# Mutational analysis of a minibinder against Endonuclease V

The target was Endonuclease V from Candidatus Naiadarchaeales.

Target sequence: MEELFPQKLTLKEANEFQDKLAARLILEDDLNDSIEKIGAATMHTRGDFITISAAIFKTDSDLKKFEIIDKNIVREKSPFPAVPGLESFRDGEILTRILRGFSKPDLFFIEGHGVNHPHKLGLASHVGLALDLPTIAVSRDFIAGRIQTVDGKDAIVENGEARGAILKSGTLKIYVSPGHRISWQTAFELAKKCTKSIYPEPLKIVQQNMIEAINSAVKT

Starting binder sequence: SEEEEEYKLAYEFYSLAEELLDKATNKAKAYKLIYKFRKYLSEPEDIKELREIIKEFKKELEKLV

The predicted pose of the binder on its target:
């Protein structure tokens, strides 16, 4: 556990650590034939604190109905600065600990980045390795690569390698990237199937839970 | 020691990157600058070059905030 989320790193050490772990990623489909349980997590940073909202959902065969069967919302002091591309050193240990407390889903949606990342180890990839589970990253922020049509999709490509895709709804876009044990094509299709408007429903629900928790804390 | 200074300089960069994102109006340019300098700061020949790279990052940060 501590070996996967070190807290004292030079930039060289951080880059080398991310490159080393990224080489262990499985970016082909290695997930259950039927998807019955889906996890989701989102996080919010304010000041020195991070709030993490996560849940496990039971879902139907069409991936359209989502019933919470486990949930947790935690607020902890952040162990690492908020630096782009190093989010997994800030969030990853806390998130992994929370997710290990849940019943095991078939996959996790994690707000953040996956393999579409300068060192191919975004938060979803790092946590996916730590949990040894399929993970999919979904973000509203575009941080790396170039958009190119691949097999009729707006793929995100870097060094001739597809690392994710864009899911559009009207003028709005989200960026989907595989984390671990899933291909970019399957990650995109599952995110699309779970989306009613612009965002996969499991992620939308945990974000709403987080907003409600933050608002309740302010009132008190 | 030189090792202690390497960690100090890394955390100085982390603090500057956080400040840049908090203050920059063009977040896309801020992200690009941070990732560019992460690469430079991971490959210096010695501590002197590392210090110079940090100084250059500060200079570039000031253009975006």
């Amino acid at each position: 556990m501590e070996e996967l989320f070190p807290q004292k790193l030079t930039l060289k050490e951080a880059n080398e650590f991310q490159d080393k772990l990224a080489a262990r990623l499985i970016l082909e489909d290695d997930l259950n034939d039927s998807i019955e349980k889906i996890g989701a997590a989102t996080m919010h940073t304010r000041g020195d604190f991070i709030t993490i909202s996560a849940a496990i959902f039971k879902t139907d065969s069409d991936l359209k109905k989502f019933e919470i069967i486990d949930k947790n919302i935690v607020r902890e002091k952040s162990p690492f600065p908020a630096v782009p591309g190093l989010e997994s050193f800030r969030d990853g240990e806390i998130l992994t600990r929370i997710l290990r407390g849940f019943s095991k889903p078939d996959l996790f949606f994690i707000e953040g980045h996956g393999v579409n990342h300068p060192h191919k180890l975004g938060l979803a990839s790092h946590v996916g390795l730590a949990l040894d589970l399929p993970t999919i990253a979904v973000s509203r922020d575009f941080i790396a690569g170039r958009i190119q049509t691949v097999d009729g999709k707006d793929a995100i490509v870097e060094n001739g390698e597809a690392r994710g895709a864009i899911l559009k709804s009207g003028t709005l876009k989200i960026y989907v990237s595989p984390g671990h044990r899933i291909s970019w094509q399957t990650a995109f299709e599952l995110a699309k199937k779970c989306t009613k408007s612009i965002y996969p429903e499991p992620l939308k629900i945990v974000q709403q839970n987080m907003i409600e928790a933050i608002n309740s804390a302010v009132k008190t | 020691s030189e090792e202690e200074e390497e960690y100090k300089l890394a955390y100085e960069f982390y603090s500057l990157a956080e400040e840049l994102l908090d203050k920059a109006t063009n977040k896309a340019k801020a992200y690009k600058l941070i990732y560019k300098f992460r690469k430079y700061l991971s490959e210096p020949e010695d501590i002197k070059e590392l210090r110079e790279i940090i100084k250059e990052f500060k200079k570039e940060l000031e253009k975006l905030v």

All structures and binding outcomes described here were computed rather than measured.

## 1. Y31->R/Y35->F

Binding was examined for Y31->R/Y35->F, and the prediction was a gain over the starting design, which could not be placed reliably on the target. In the binder's helix 2, R31 lay against target P84 and formed a salt bridge with D141, which tyrosine could not supply. F35 met target P84, G85, P118 and I143, a largely nonpolar patch that plausibly suited a ring without a hydroxyl. The mutations were not tested separately, and both were carried forward in the new parent.

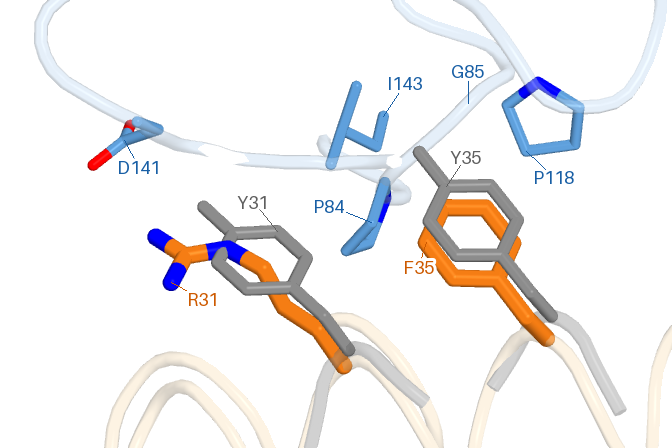
Y31->R/Y35->F near target P84, G85, P118, D141 and I143, with old side chains in gray, new ones in orange and target residues in blue. These views use one predicted model apiece and draw its polar contacts as dashes; only those that persist from model to model count as bonds in the text.

## 2. R38->K/L41->K

The R38->K/L41->K mutant showed far poorer predicted binding than the parent. In helix 2, R38 had touched target L11 and L86 and hydrogen-bonded to N15, Q18 and the G85 backbone, while binder L41 rested on target L11. The mutant had no dependable binding mode. A charge beside L11 or the loss of arginine's branched hydrogen-bonding group could have been responsible.

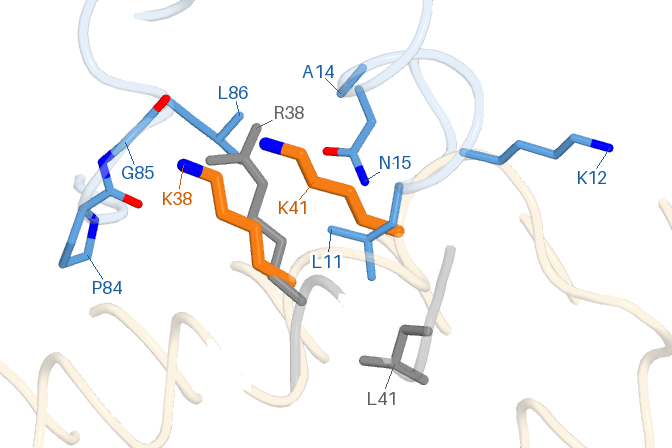
R38->K/L41->K superposed on the parent's pose, near target L11, N15, G85 and L86.

## 3. E6->S/A10->V

E6->S/A10->V was judged a loser for predicted binding, by a wide margin. Both original residues, in helix 1, had leaned on target T10, and without them the binder's placement became uncertain. Valine may have crowded a close approach without offering a hydrogen bond, or serine may have been too short to replace glutamate.

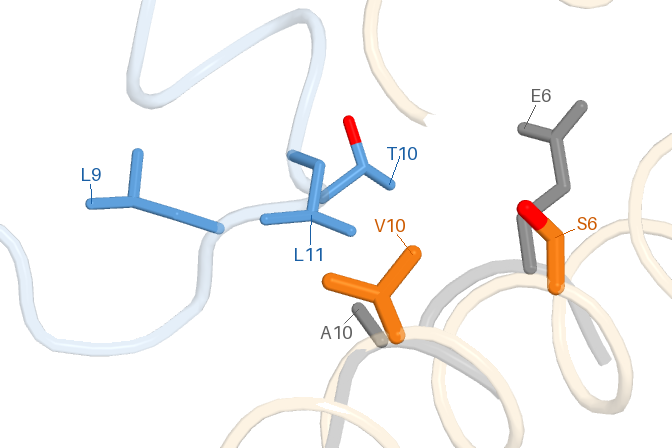
E6->S/A10->V superposed on the parent's pose, near target L9, T10 and L11.

## 4. I34->F

The binder was altered by I34->F, and its modelled grip on the target loosened. I34 in helix 2 had rested against target P84, whereas the mutant gave no convincing complex. Since both side chains are hydrophobic, the bulk or shape of the ring was the likelier problem.

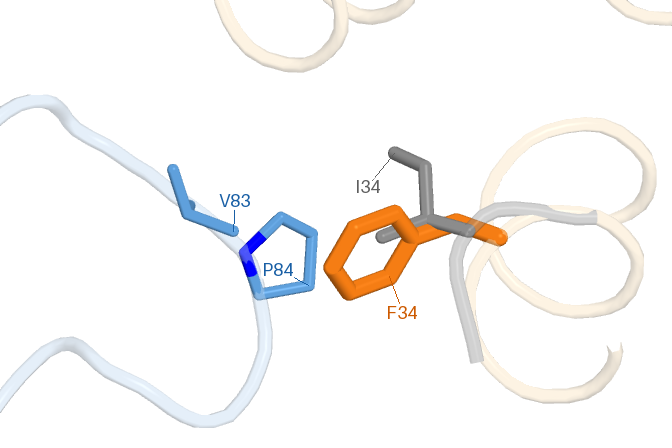
I34->F beside target V83 and P84.

## 5. Y14->M/S42->E

By the model's reckoning, Y14->M/S42->E was a much weaker binder than the parent. Y14 in helix 1 had nestled among target L11, F80, P81, V83 and L86 and hydrogen-bonded to the L9 backbone. S42 in helix 2 had touched target L11 and bonded to N15. No reliable pose remained, perhaps because methionine lacks both ring and hydroxyl, or because glutamate was too large for serine's place.

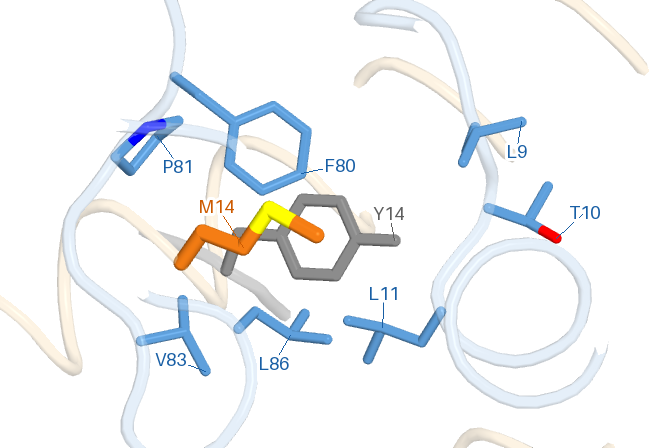
Y14->M among target L9, L11, F80, P81, V83 and L86.

## 6. Y14->F/R38->D

Incorporating Y14->F/R38->D was predicted to reduce affinity sharply. Phenylalanine kept the ring but could not hydrogen-bond to the target's L9 backbone. Aspartate put a short, negative side chain where arginine had reached target N15, Q18 and G85. Either change could explain why the mutant found no well-defined position.

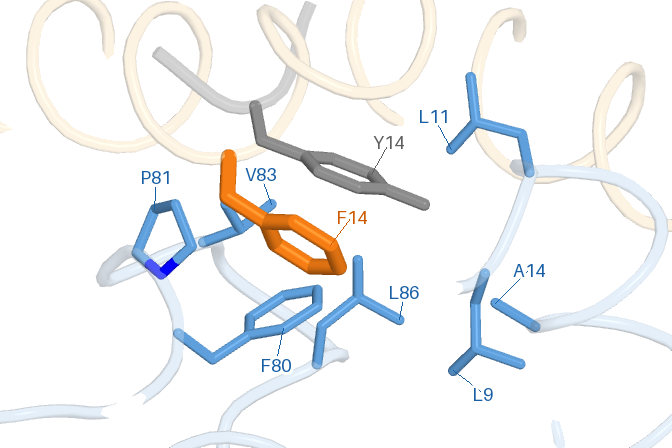
Y14->F superposed on the parent's pose, among target L9, L11, F80, P81, V83 and L86.

## 7. F13->M/E18->T

When F13->M/E18->T was examined, the computed result was a large loss of binding relative to the parent. In helix 1, F13 had covered target L11, and E18 had lain along target P81 and A82, hydrogen-bonding to the A82 backbone. The mutant could not be placed with confidence. Threonine was probably too short for that bond, although losing the aromatic ring may also have mattered.

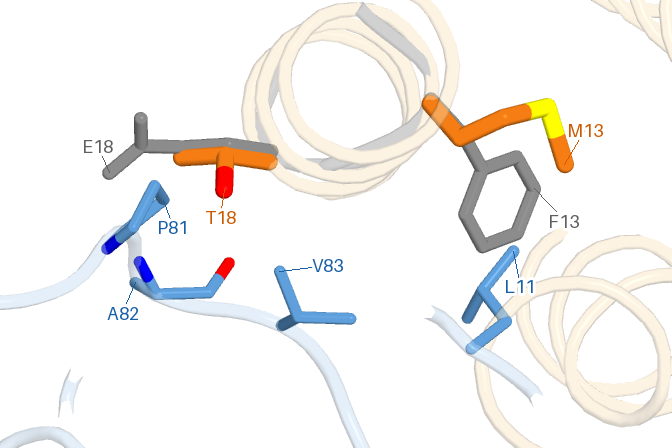
F13->M/E18->T superposed on the parent's pose, near target L11, P81, A82 and V83.

## 8. E3->R/A10->S

The E3->R/A10->S mutant showed far better predicted binding and became the parent. In helix 1, E3 had made no lasting contact, whereas R3 formed a salt bridge with target E13 and a hydrogen bond to the K8 backbone. Binder S10 kept alanine's contact with target T10, and also touched L11 and bonded to its backbone.

Elsewhere, binder Y14 gained a bond to the target's L11 backbone and binder R38 settled against target G85, while binder Y7 lost its hydrogen bond and packing with target E13. Charge complementarity and additional backbone bonds probably outweighed that loss, though neither mutation could be credited alone.

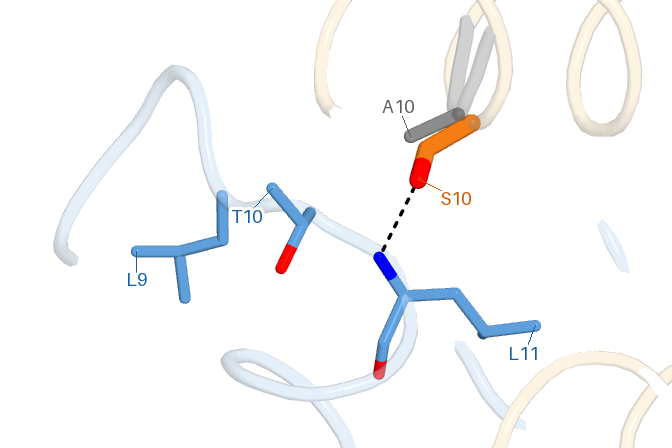
A10->S beside target L9, T10 and L11.

## 9. E18->M

E18->M emerged as a heavy loser for predicted binding. Methionine still lay along target P81 and A82, but the hydrogen bond to the A82 backbone disappeared. Binder A17 also lost contact with target V83, and binder R31 lost its salt bridge with target D141. The carboxylate may therefore have helped to position the binder as a whole.

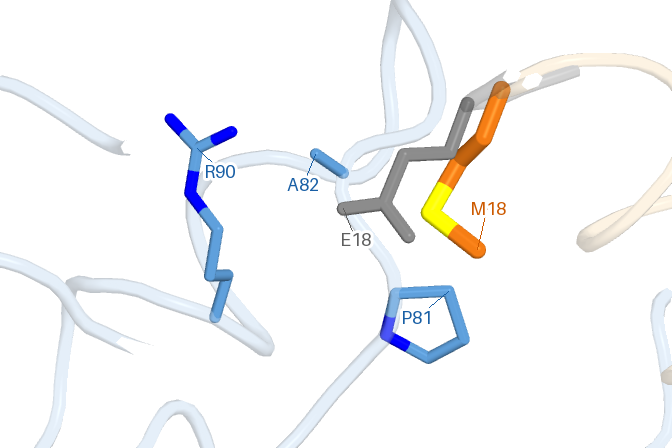
E18->M beside target P81, A82 and R90.

## 10. E18->I

Altering the binder by E18->I loosened its predicted grip, though less than methionine had. Isoleucine likewise touched target P81 and A82 without the backbone bond. Binder A17 and R31 lost their packing against target V83 and P84, respectively. Nonpolar contact again appeared unable to replace glutamate's hydrogen bond.

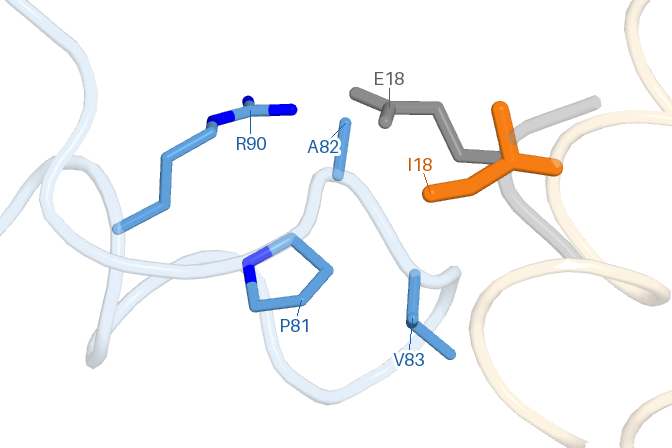
E18->I beside target P81, A82, V83 and R90.

## 11. E18->M/I34->Q

The model rated E18->M/I34->Q a much weaker binder than the parent. The mutations removed the carboxylate that bonded to target A82 and put a longer, polar side chain where isoleucine had met target P84. E18->M alone had been very costly but had retained a pose. Here none was reliable, suggesting that glutamine added to the disruption.

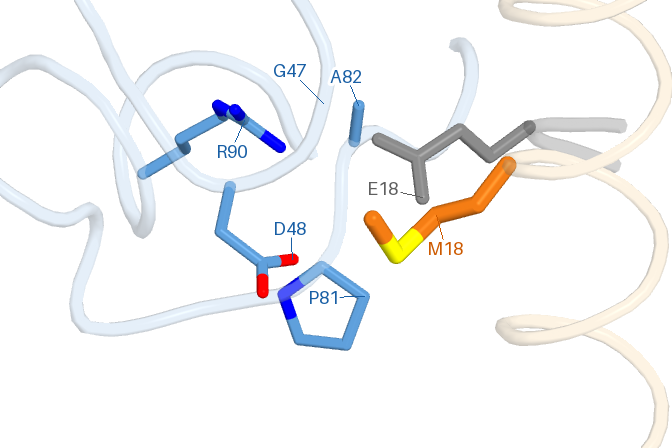
E18->M with target G47, D48, P81, A82 and R90.

## 12. I34->T

Incorporating I34->T was predicted to boost affinity, and this mutant became the parent. Threonine rested on target P84 as isoleucine had, so the contacts did not explain the gain. Taken with the phenylalanine result, it suggested that a compact side chain suited this helix 2 site.

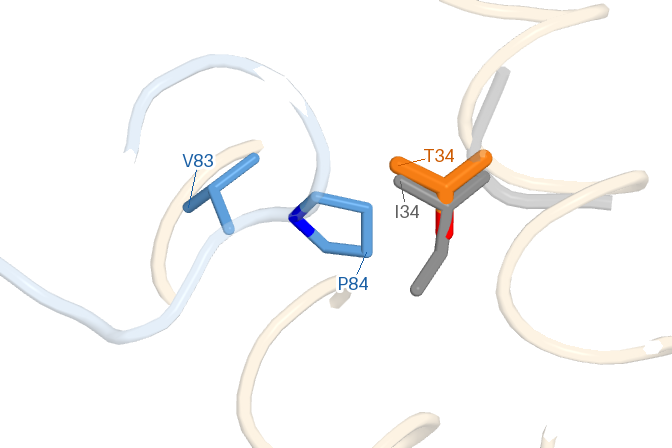
I34->T beside target V83 and P84.

## 13. L41->V

Binding was examined for L41->V, and the prediction was approximate parity with the parent. Valine preserved leucine's contact with target L11, so a smaller hydrophobic side chain seemed sufficient. The mutation was not carried forward.

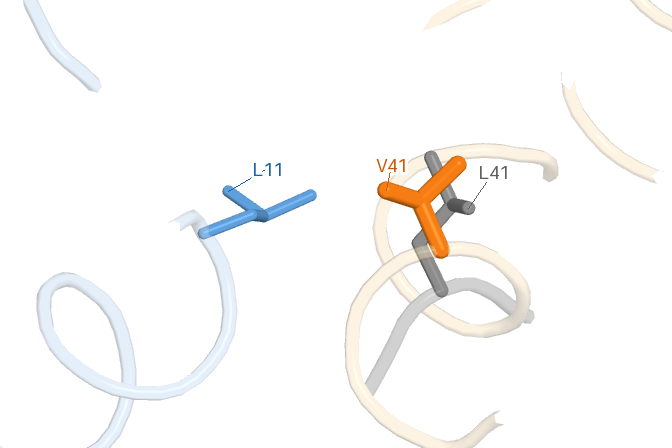
L41->V beside target L11.

## 14. R3->F/R38->I

The R3->F/R38->I mutant showed far poorer computed binding. F3 only grazed target E13, losing the salt bridge and the bond to the K8 backbone. I38 bonded to target N15 through its own backbone, but gave up arginine's packing with L11, G85 and L86 and its bonds to Q18 and the P84 and G85 backbones. A new bond from binder Y11 to the target's Q7 backbone apparently did not compensate. The cost could not be divided between the mutations.

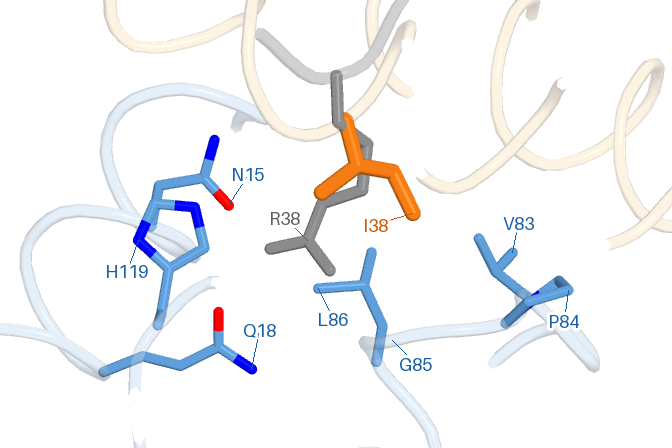
R38->I near target N15, Q18, P84, G85 and L86.

## 15. R38->N

R38->N was a winner for predicted binding and became the parent. Asparagine kept the contact with target L11 and the hydrogen bond to N15, but relinquished Q18, P84, G85 and L86. Binder S42, a turn along helix 2, gained a bond to target N15. Arginine's wider network was thus dispensable, and a short amide may have let the helix sit more favorably against N15.

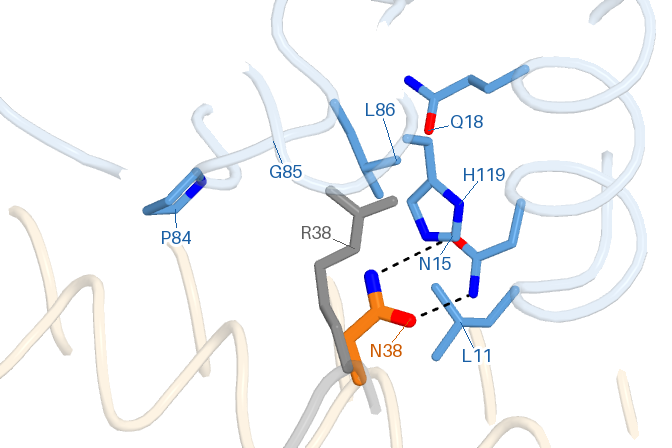
R38->N near target L11, N15, Q18, P84, G85 and L86.

## 16. T25->K/A30->G

The binder was altered by T25->K/A30->G, and its modelled grip was greatly loosened. Neither T25 in the binder's loop nor A30 in helix 2 had touched the target consistently, so direct contacts did not explain why the pose became uncertain. Glycine may have destabilized the helix, or lysine may have disturbed the turn before it.

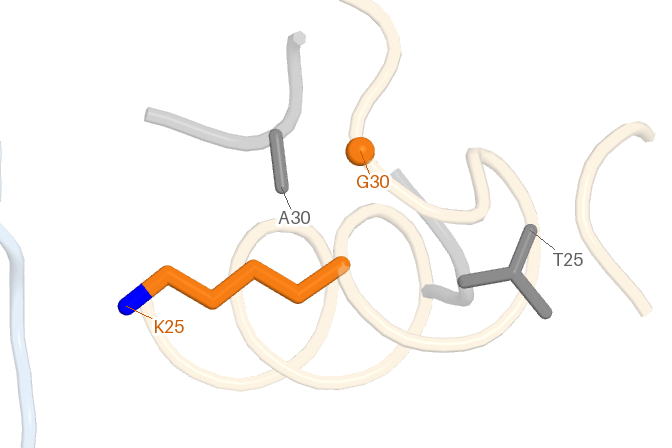
T25->K/A30->G superposed on the parent's pose, with no target residue close enough to be drawn.

## 17. L21->M/T34->I

By the model's reckoning, L21->M/T34->I was about as good a binder as the parent, which was retained. Position 21 in helix 1 and position 34 in helix 2 touched target P84 both before and after. Methionine may have offset the return to isoleucine, or threonine's earlier advantage may have faded in this background.

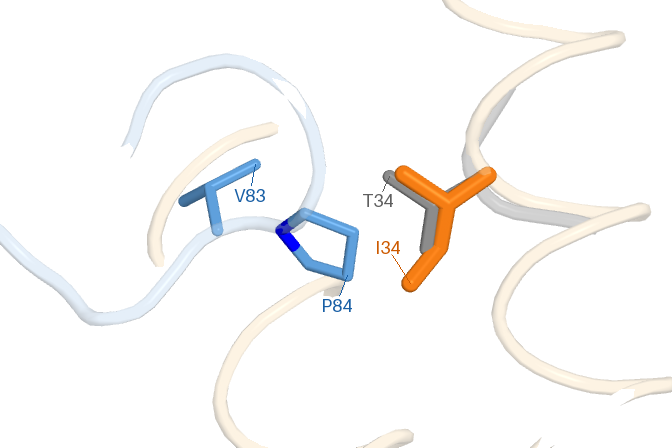
T34->I beside target V83 and P84.

## 18. S10->T/F35->L

Incorporating S10->T/F35->L was predicted to reduce affinity greatly. The new threonine kept serine's contacts with target T10 and L11, including the backbone bond, while binder L35 reached target P84 and I143 but no longer P118. Binder Y14 also lost its bonds to the target backbone at L9, T10 and L11. The added methyl group may have displaced the nearby tyrosine, or losing the ring at position 35 may have shifted the binder.

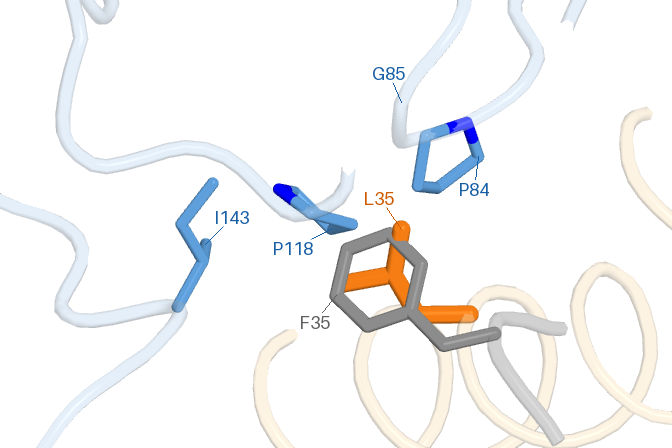
F35->L beside target P84, G85, P118 and I143.

## The final design and the target's preferences

The best design was mutant 15, which carried E3->R/A10->S/Y31->R/I34->T/Y35->F/R38->N. Its interface was modelled with confidence, and its predicted binding was far better than that of the starting design.

Final binder sequence: SEREEEYKLSYEFYSLAEELLDKATNKAKARKLTFKFNKYLSEPEDIKELREIIKEFKKELEKLV

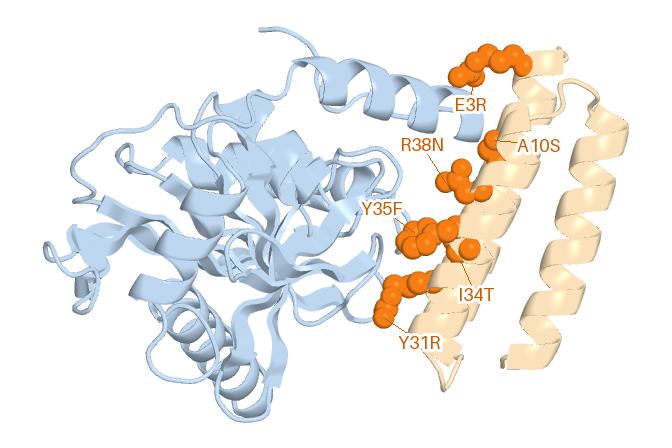
The final complex, with the target in pale blue, the binder in pale orange and side chains that differ from the start as orange spheres.

The predictions favored a binder that covered target L11 and the F80 to L86 loop with nonpolar groups while hydrogen-bonding to nearby backbone. In helix 1, Y14 did both, bonding to the target from L9 to L11. The favored residues around it were a small serine at position 10, an arginine at position 3 opposite target E13, and a glutamate at position 18 to reach the target's A82 backbone. Of these, only the glutamate was supported by single mutations.

In helix 2, the predictions favored a compact threonine at position 34 against target P84 and a short amide at position 38, which shared target N15 with binder S42. Leucine or valine served at position 41, joining binder F13 on target L11. Paired mutations supported arginine at position 31 opposite target D141, and phenylalanine at position 35 against target P84, P118 and I143.

The predictions argued most directly against nonpolar residues at binder position 18 and a bulky ring at position 34. With less certainty, because the mutations came in pairs, they also disfavored replacing binder Y14 or F35, a branched side chain at position 10, charge at positions 41 and 42, and glycine at position 30.